# Side-chain substitutions in a minibinder against an archaeal DUF1697 protein

The target was a DUF1697 domain-containing protein from Archaea.

Target sequence: MDRGVAFIRGIGMFGRNNYRKEEILECLDQIKSFRIVGMYGNDNVIFEKEGMHYASAGKAIEDALERKFGKKFYVTTRSISTIKAIAEKFGNQML

Starting binder sequence: SEEAVRRLEEEAAALFRRELGNDYVDVAVILGNEDLPVPVVLVDVRDADPAISDATIRRIALRVLRLVKAAEPDGDRYVASVDYGGRRVEAEIS

Here is the predicted structure of the unmutated complex.
Amino acid sequence: MDRGVAFIRGIGMFGRNNYRKEEILECLDQIKSFRIVGMYGNDNVIFEKEGMHYASAGKAIEDALERKFGKKFYVTTRSISTIKAIAEKFGNQML
Amino acid sequence: SEEAVRRLEEEAAALFRRELGNDYVDVAVILGNEDLPVPVVLVDVRDADPAISDATIRRIALRVLRLVKAAEPDGDRYVASVDYGGRRVEAEIS
Repeated sequence: MDRGVAFIRGIGMFGRNNYRKEEILECLDQIKSFRIVGMYGNDNVIFEKEGMHYASAGKAIEDALERKFGKKFYVTTRSISTIKAIAEKFGNQML
Repeated sequence: SEEAVRRLEEEAAALFRRELGNDYVDVAVILGNEDLPVPVVLVDVRDADPAISDATIRRIALRVLRLVKAAEPDGDRYVASVDYGGRRVEAEIS
């Protein structure tokens, strides 16, 4: 299973408490082939996906939020493996 | 705290907007946790001026990473990933 992080834009435009974390998580938990690992802050989600492209995961989150809350959100995704590779690229020192 | 993270995000976004002359910048700061072992800064720049070099984008990202490190100094590594109108620019500090 691939892990990613999703950055949900637009939540901060309405204040930090405009959208309850529990409602967001409940909404996203219904996405098929997609599992929420955790939510960090009000707008960052760690997820696992099975066979779904990262762009499709972002789109699925956007669609689910729009269906629940009646407005458009924008979601940017990154692979966790890519983030780890960046960290390793510059810090790897052979003993 | 969530308040400290939000202030970092706002400060980082303001820095990118000022340095790039571009209002269409969003920033997420995700501190290290059990699912993501390094602090990460994600930046999304829309309506990107293609004349801006990767080196310029990386320089700004490094300044932001230093801000994050100052606020969360116990980390070993800090990573930034900038999506600049479809171009990916990455930066890291120890």

All structures and effects on binding described here were predicted by computation, and none was measured experimentally.

## Trial 1: R6E, D35E, R77S, R88F

With the starting binder as the template, R6E, D35E, R77S and R88F together left predicted binding about the same and were not kept. Glu6 traded an unfavorable approach to target Arg16 for a hydrogen bond to Asn42, and Phe88 removed a positive charge beside target Arg78. However, Glu35 kept the salt bridge to target Arg3 without the hydrogen bond to Tyr40, and Ser77 lost the bond to the backbone of target Ala87. Gains and losses may have cancelled.

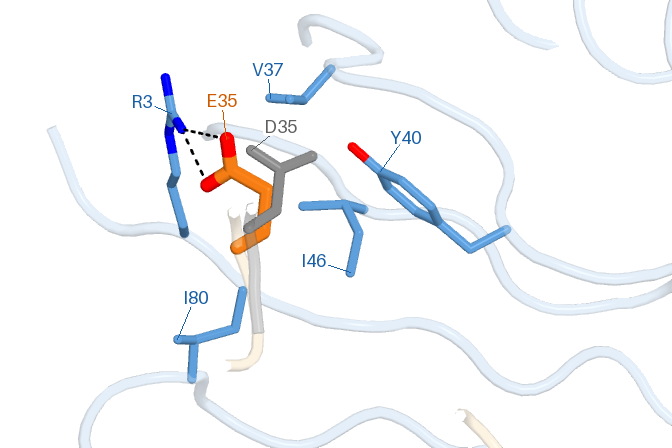
D35E is shown near target Arg3, Val37, Tyr40 and Ile46, with the old side chain gray, the new one orange and target residues blue. Only one of the repeated predictions is pictured each time, with dashes for its possible hydrogen bonds; the discussion ignores those that don't recur across predictions.

## Trial 2: I30Y

The substitution I30Y, in the binder's first strand, was expected to hurt. Ile30 had rested against target Asn44, whereas the tyrosine variant could not be placed reliably on the target. A long, rigid aromatic side chain may have fitted poorly where a compact aliphatic one had sat, and the template kept isoleucine.

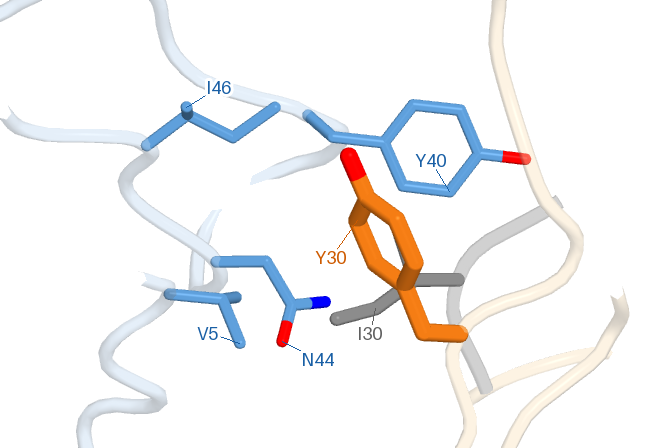
I30Y is shown with target Val5, Tyr40, Asn44 and Ile46.

## Trial 3: A28L

By the model, A28L made the design far less likely to bind, and it was discarded. The methyl group of Ala28, also in the first strand, had lain against target Phe7. With leucine, no dependable arrangement of the complex emerged. Although leucine generally pairs well with aromatic rings, there was probably too little room for it here.

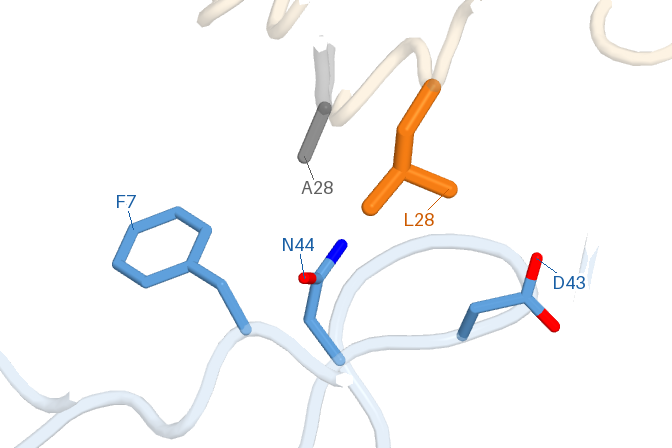
A28L is shown with target Phe7, Asp43 and Asn44.

## Trial 4: V40T

In the second strand, V40T was expected neither to help nor to hurt, so valine stayed. Threonine has nearly the same branched shape and preserved the contact with target Ile83, which may explain why its hydroxyl was tolerated. Elsewhere, binder Glu9 gained a hydrogen bond to target Asn42, while binder Asp44 lost one to target Thr76.

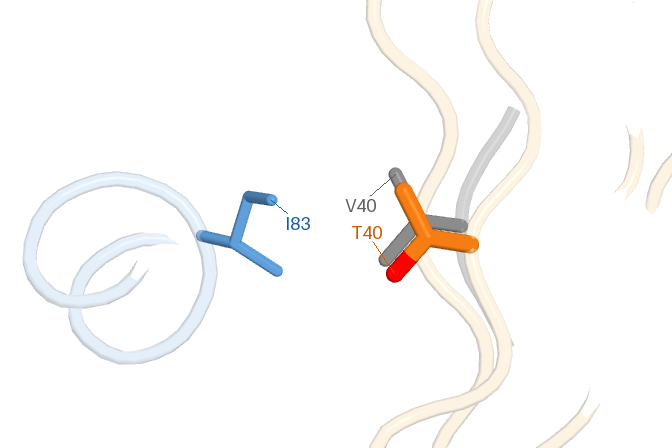
V40T is shown beside target Ile83.

## Trial 5: E90D

Shortening an acidic side chain in the fourth strand with E90D was expected to help, and this variant became the template. Both glutamate and aspartate touched target Ile86. Farther away, binder Asp35 settled against target Tyr40, and binder Asp44 lost its hydrogen bond to target Thr76. These contacts did not clearly explain the improvement.

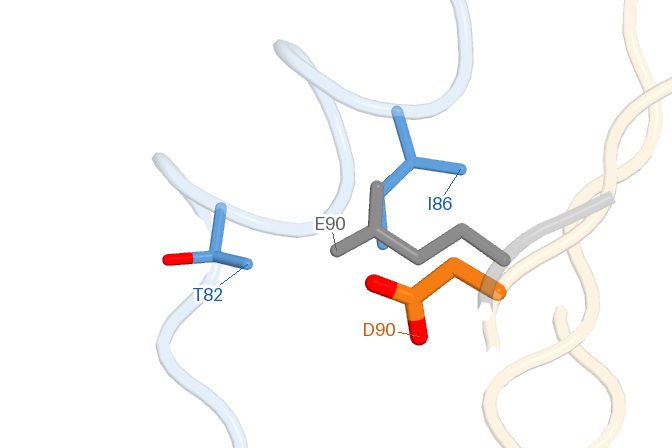
E90D is shown with target Thr82 and Ile86.

## Trial 6: E92S

Farther along the fourth strand, E92S made binding more likely in the model and was carried forward. Glu92 had lain across target Ile86, Lys89 and Phe90. Serine retained only the contact with Ile86, but added a hydrogen bond to that residue's backbone. A short, neutral side chain may have suited this largely nonpolar stretch of helix better than a carboxylate, which is costly to remove from water.

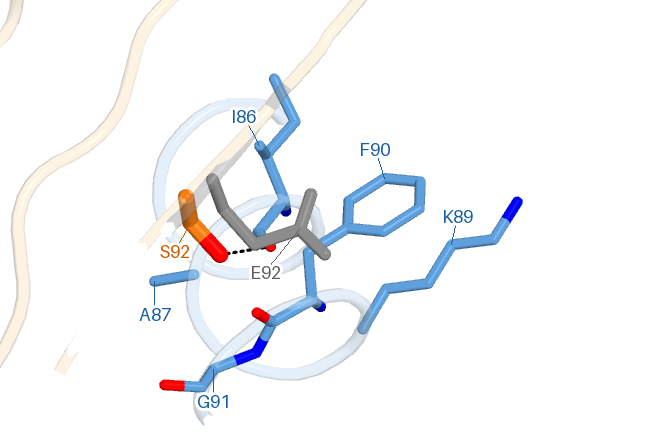
E92S is shown with target Ile86, Lys89, Phe90 and Gly91.

## Trial 7: S92W

At the same position, S92W was expected to hurt, and the template retained serine. Tryptophan spread over target Ile86, Phe90 and Gly91 but gave up the hydrogen bond to the backbone. The broader contact brought no net benefit, perhaps because the bulky ring kept the binder's strand from seating comfortably against the target helix.

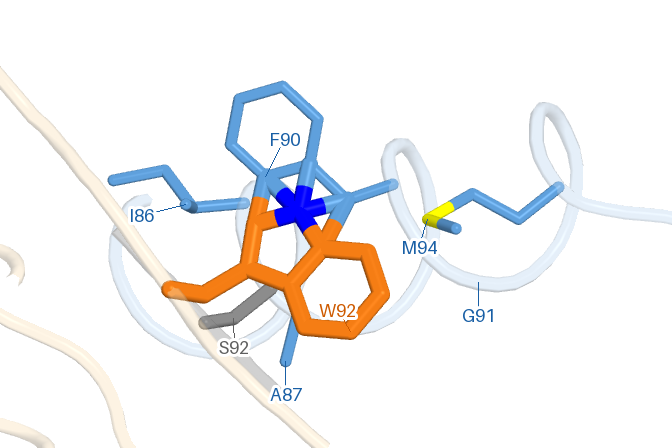
S92W is shown with target Ile86, Phe90, Gly91 and Met94.

## Trial 8: V5R

Introducing V5R into the first helix left the design about as likely to bind, by the model, and the template was unchanged. Binder Val5 had made no consistent contact with the target, while the longer arginine formed a salt bridge with target Asp43. Ion pairs near solvent often yield little because water competes for both partners, which may have been the case here.

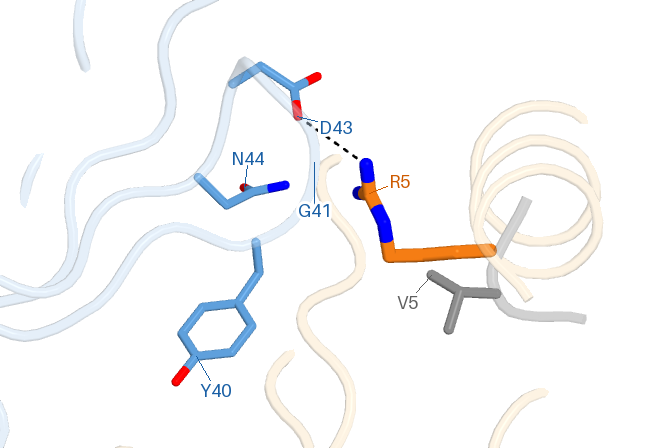
V5R is shown with target Tyr40, Gly41, Asp43 and Asn44.

## Trial 9: A28T

The model rated the A28T variant less likely to bind than the template, and it was set aside. Threonine still met target Phe7, as alanine had, but nearby binder Asp26 lost its contact with that ring. Like-charge approaches made by binder Glu9 and Arg46 also disappeared. Together, these changes suggested that the branched side chain had nudged the two surfaces apart.

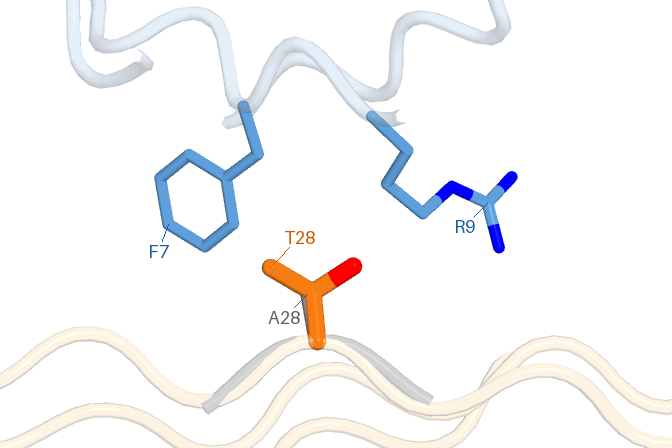
A28T is shown with target Phe7 and Arg9, with the old binder superimposed on the new pose.

## Trial 10: D83Y

In the third strand, D83Y was expected to hurt and was not adopted. Binder Asp83 had only grazed target Arg78, whereas tyrosine lay against target Thr76 and Arg78 and hydrogen-bonded to the latter. The added contacts did not account for the result. Possibly the negative charge had been useful near Arg78 even without close contact.

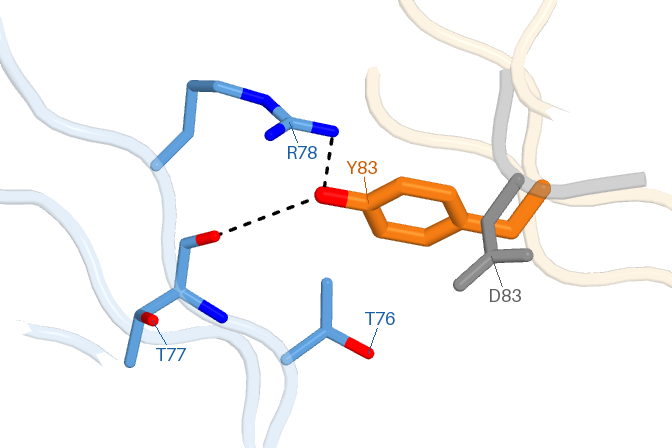
D83Y is shown with target Thr76, Thr77 and Arg78.

## Trial 11: A28G, N33V, D35E, D44R

Combining A28G, N33V, D35E and D44R made no appreciable difference to predicted binding, so the template stood. Gly28 only brushed target Phe7, and neighboring binder Val27 gained a backbone hydrogen bond to target Arg9. Val33 preserved the contact with target Tyr40. Meanwhile, Glu35 lost the salt bridge to target Arg3, and Arg44 exchanged the one to target Arg9 for contact with Tyr74. The lost ion pairs could have masked a benefit elsewhere in the set.

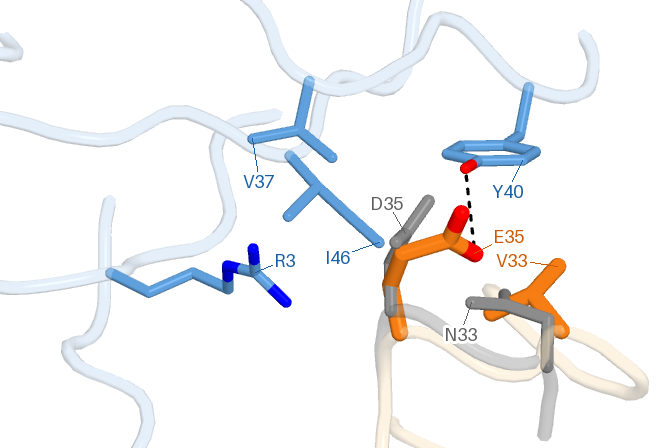
D35E and N33V are shown with target Arg3, Val37, Tyr40 and Ile46.

## Trial 12: A28G

On its own, A28G was expected to help, and it entered the template. Where alanine had pressed on target Phe7, glycine made only glancing contact with Phe7 and Asn44. Around it, however, binder Ile30 reached target Val5, and binder Glu9 and Asn33 gained hydrogen bonds to target Asn44 and Tyr40, respectively. Removing the methyl group apparently let the surrounding surfaces fit more closely.

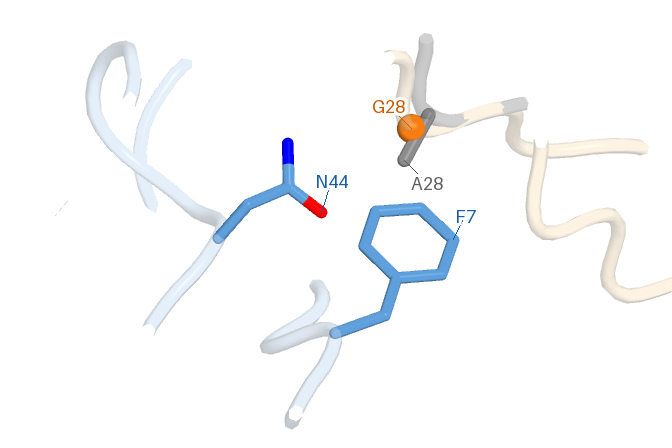
A28G is shown with target Phe7 and Asn44.

## Trial 13: L36K, D44H, R77I, D90E

Together, L36K, D44H, R77I and D90E were expected to hurt greatly, and none was retained. In the template, Leu36 had touched target Ile46, Asp44 had paired with target Arg9, Arg77 had bonded to the target backbone at Ala87 and Gly91, and Asp90 had met target Ile86. The variant gave no trustworthy binding geometry. Charging a nonpolar contact, removing an ion pair and reversing E90D were all plausible costs, but their shares could not be separated.

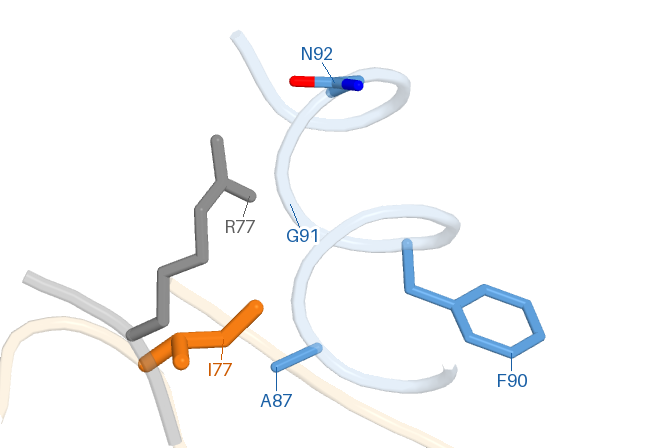
R77I is shown with target Ala87, Phe90, Gly91 and Asn92.

## Trial 14: V29Q

The first-strand substitution V29Q was essentially neutral in the model, and valine remained. Val29 had scarcely reached target Asn44, while Gln29 formed a backbone hydrogen bond with it. Binder Asp35, however, lost its hydrogen bond to target Tyr40 and its contact with Ile46, so the interface seemed to have exchanged interactions without a net gain.

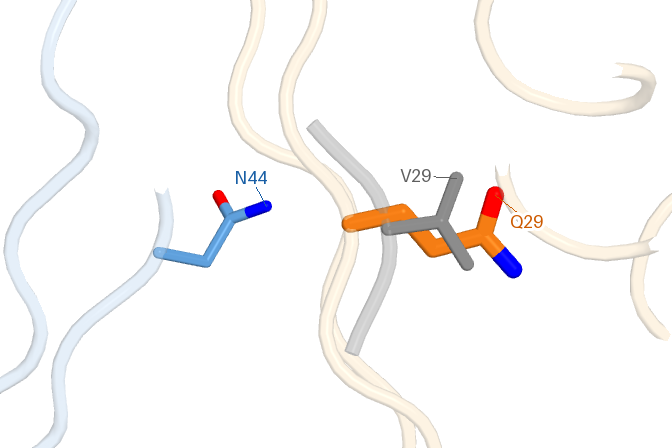
V29Q is shown beside target Asn44.

## Trial 15: P37W, R77M, S92Y, I93L

A variant carrying P37W, R77M, S92Y and I93L was far less likely to bind, by the model, and was dropped. Trp37 touched target Lys84, as proline had. Met77 and Tyr92 both lost their predecessors' hydrogen bonds to the target backbone, although the tyrosine lay against target Ala87 and Phe90. Leu93 no longer held the contact with target Met94. The losses clustered around the end of the target helix, suggesting a poorer fit there without singling out one substitution.

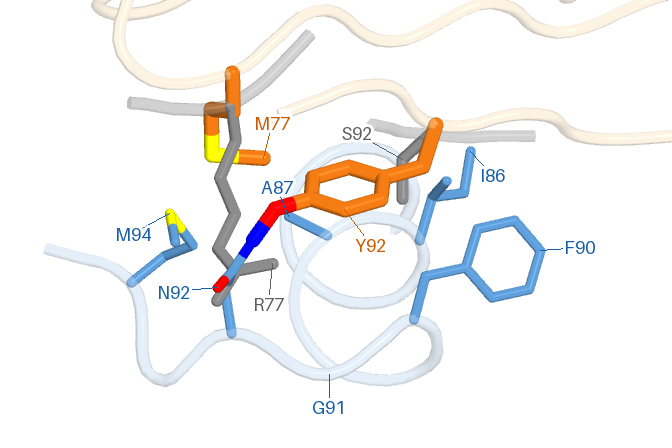
S92Y and R77M are shown with target Ile86, Ala87, Phe90 and Gly91.

## Trial 16: V5R

Made in the template that now carried Gly28, V5R was expected to help and was kept. Valine had again lacked a stable partner, but this time arginine lay against target Tyr40, while binder Asn33 and Asp35 gave up some of their interactions with that residue. Arginine's flat, charged end is well suited to an aromatic ring. The contrast with trial 8 suggested that its value depended on how the rest of the binder was seated.

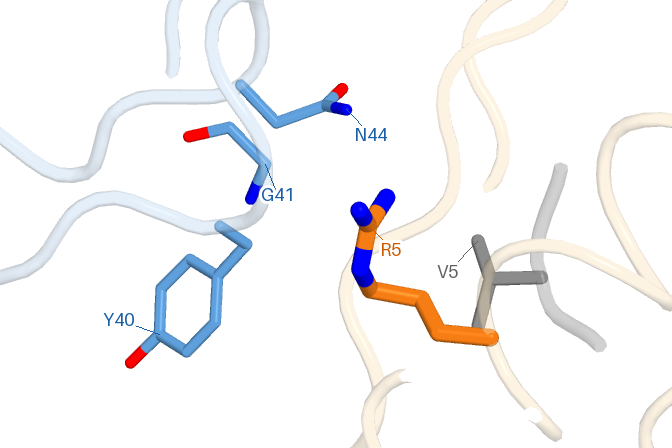
V5R is shown with target Tyr40, Gly41 and Asn44.

## Trial 17: V29Y, N33I, D44W, R77Y

The set V29Y, N33I, D44W and R77Y was expected to hurt severely and was rejected. Val29 had made only light contact, but the other replaced side chains had polar partners: Asn33 bonded to target Tyr40, Asp44 to target Arg9, and Arg77 to the backbone of target Ala87. The new complex was too uncertain for its contacts to be read. Added bulk and lost polar pairing may both have contributed.

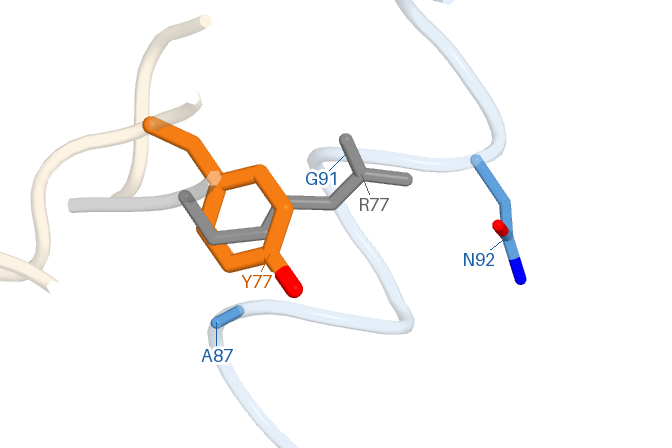
R77Y is shown with target Ala87, Gly91 and Asn92.

## Trial 18: E9Q, L42H, R77S, S92A

With E9Q, L42H, R77S and S92A, the design was more likely to bind, by the model, and became the template. Gln9 kept the hydrogen bond to target Asn44 while removing a negative charge near target Asp43. His42 retained leucine's contact with target Phe7 and also reached Thr76. Ser77 and Ala92 surrendered hydrogen bonds to the target backbone, but the alanine nestled against target Ile86 and Phe90. Binder Ile30 and Val40 also gained contact with target Phe7. Reduced repulsion and better packing probably outweighed the lost bonds, though no single substitution could be credited.

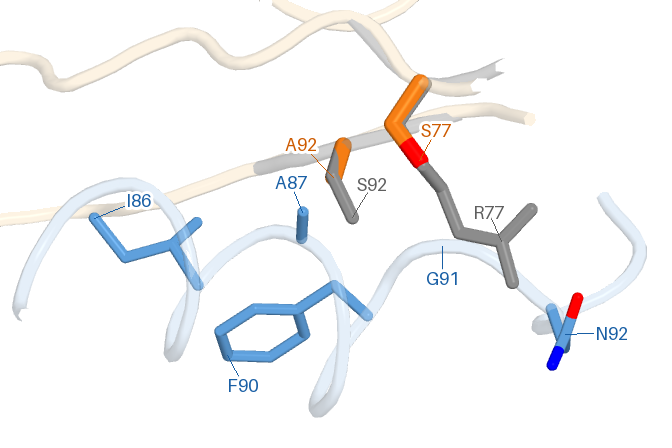
S92A and R77S are shown with target Ile86, Ala87, Phe90 and Gly91.

## Trial 19: G28S

Restoring a small side chain with G28S was expected to hurt, so glycine stayed. Serine made fuller contact with target Phe7 and hydrogen-bonded to target Asn44. Yet binder Gln9 lost its own bond to Asn44, and binder Arg5 and Ile30 lost contact with target Tyr40 and Val5, respectively. As with alanine, threonine and leucine, a side chain here appeared to obstruct the wider fit.

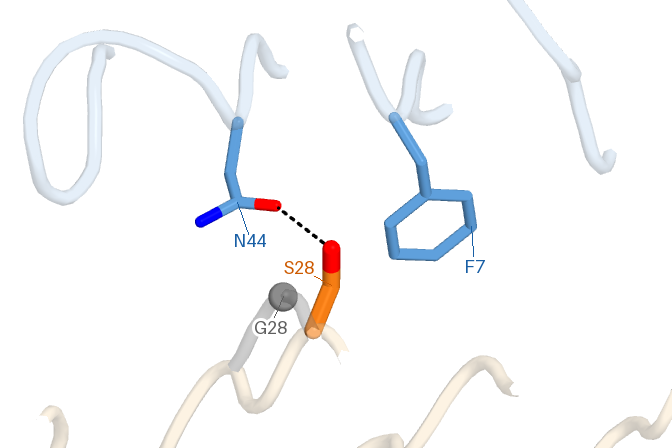
G28S is shown with target Phe7 and Asn44.

## The best design and what the target favored

The template from trial 18 was the best design and was predicted to be far more likely to bind than the starting binder, with a confidently modelled interface. It differed from the start by V5R, E9Q, A28G, L42H, R77S, E90D and E92A.

Final binder sequence: SEEARRRLQEEAAALFRRELGNDYVDVGVILGNEDLPVPVVHVDVRDADPAISDATIRRIALRVLRLVKAAEPDGDSYVASVDYGGRRVDAAIS

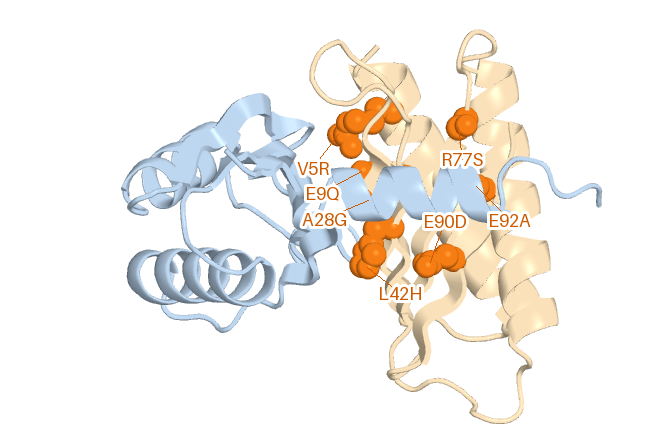
The final complex is shown with the target pale blue, the binder pale orange and side chains that differ from the start as orange spheres.

The predictions favored a close-fitting binder sheet with a largely aliphatic center. Binder Ile30, Leu36, Val38, Val40 and Val79 covered a nonpolar target surface that included Val5, Phe7, Ile46, Ile83 and Ile86, and binder His42 met target Phe7 and Thr76. Small residues appeared to permit that fit. Glycine was preferred at binder position 28, opposite target Phe7. Against the target helix, aspartate was favored at binder position 90, and serine or, within a combined change, alanine at 92.

Around this center, the favored design matched the target's polar groups. Binder Asp35, Asp44 and Asp83 paired with target Arg3, Arg9 and Arg78, respectively. Binder Arg5 and Asn33 engaged target Tyr40, and neutral Gln9 bonded to target Asn44 without repelling Asp43.

The predictions argued against a side chain at binder position 28 and against large aromatic residues at 30, 83 and 92. Replacing binder Asp44 or placing a bulky hydrophobic residue at 77 also looked unfavorable, although that evidence came only from combined substitutions. Extra contacts at one position were a poor guide, and the model often preferred a smaller residue that seemed to let its neighbors reach the target.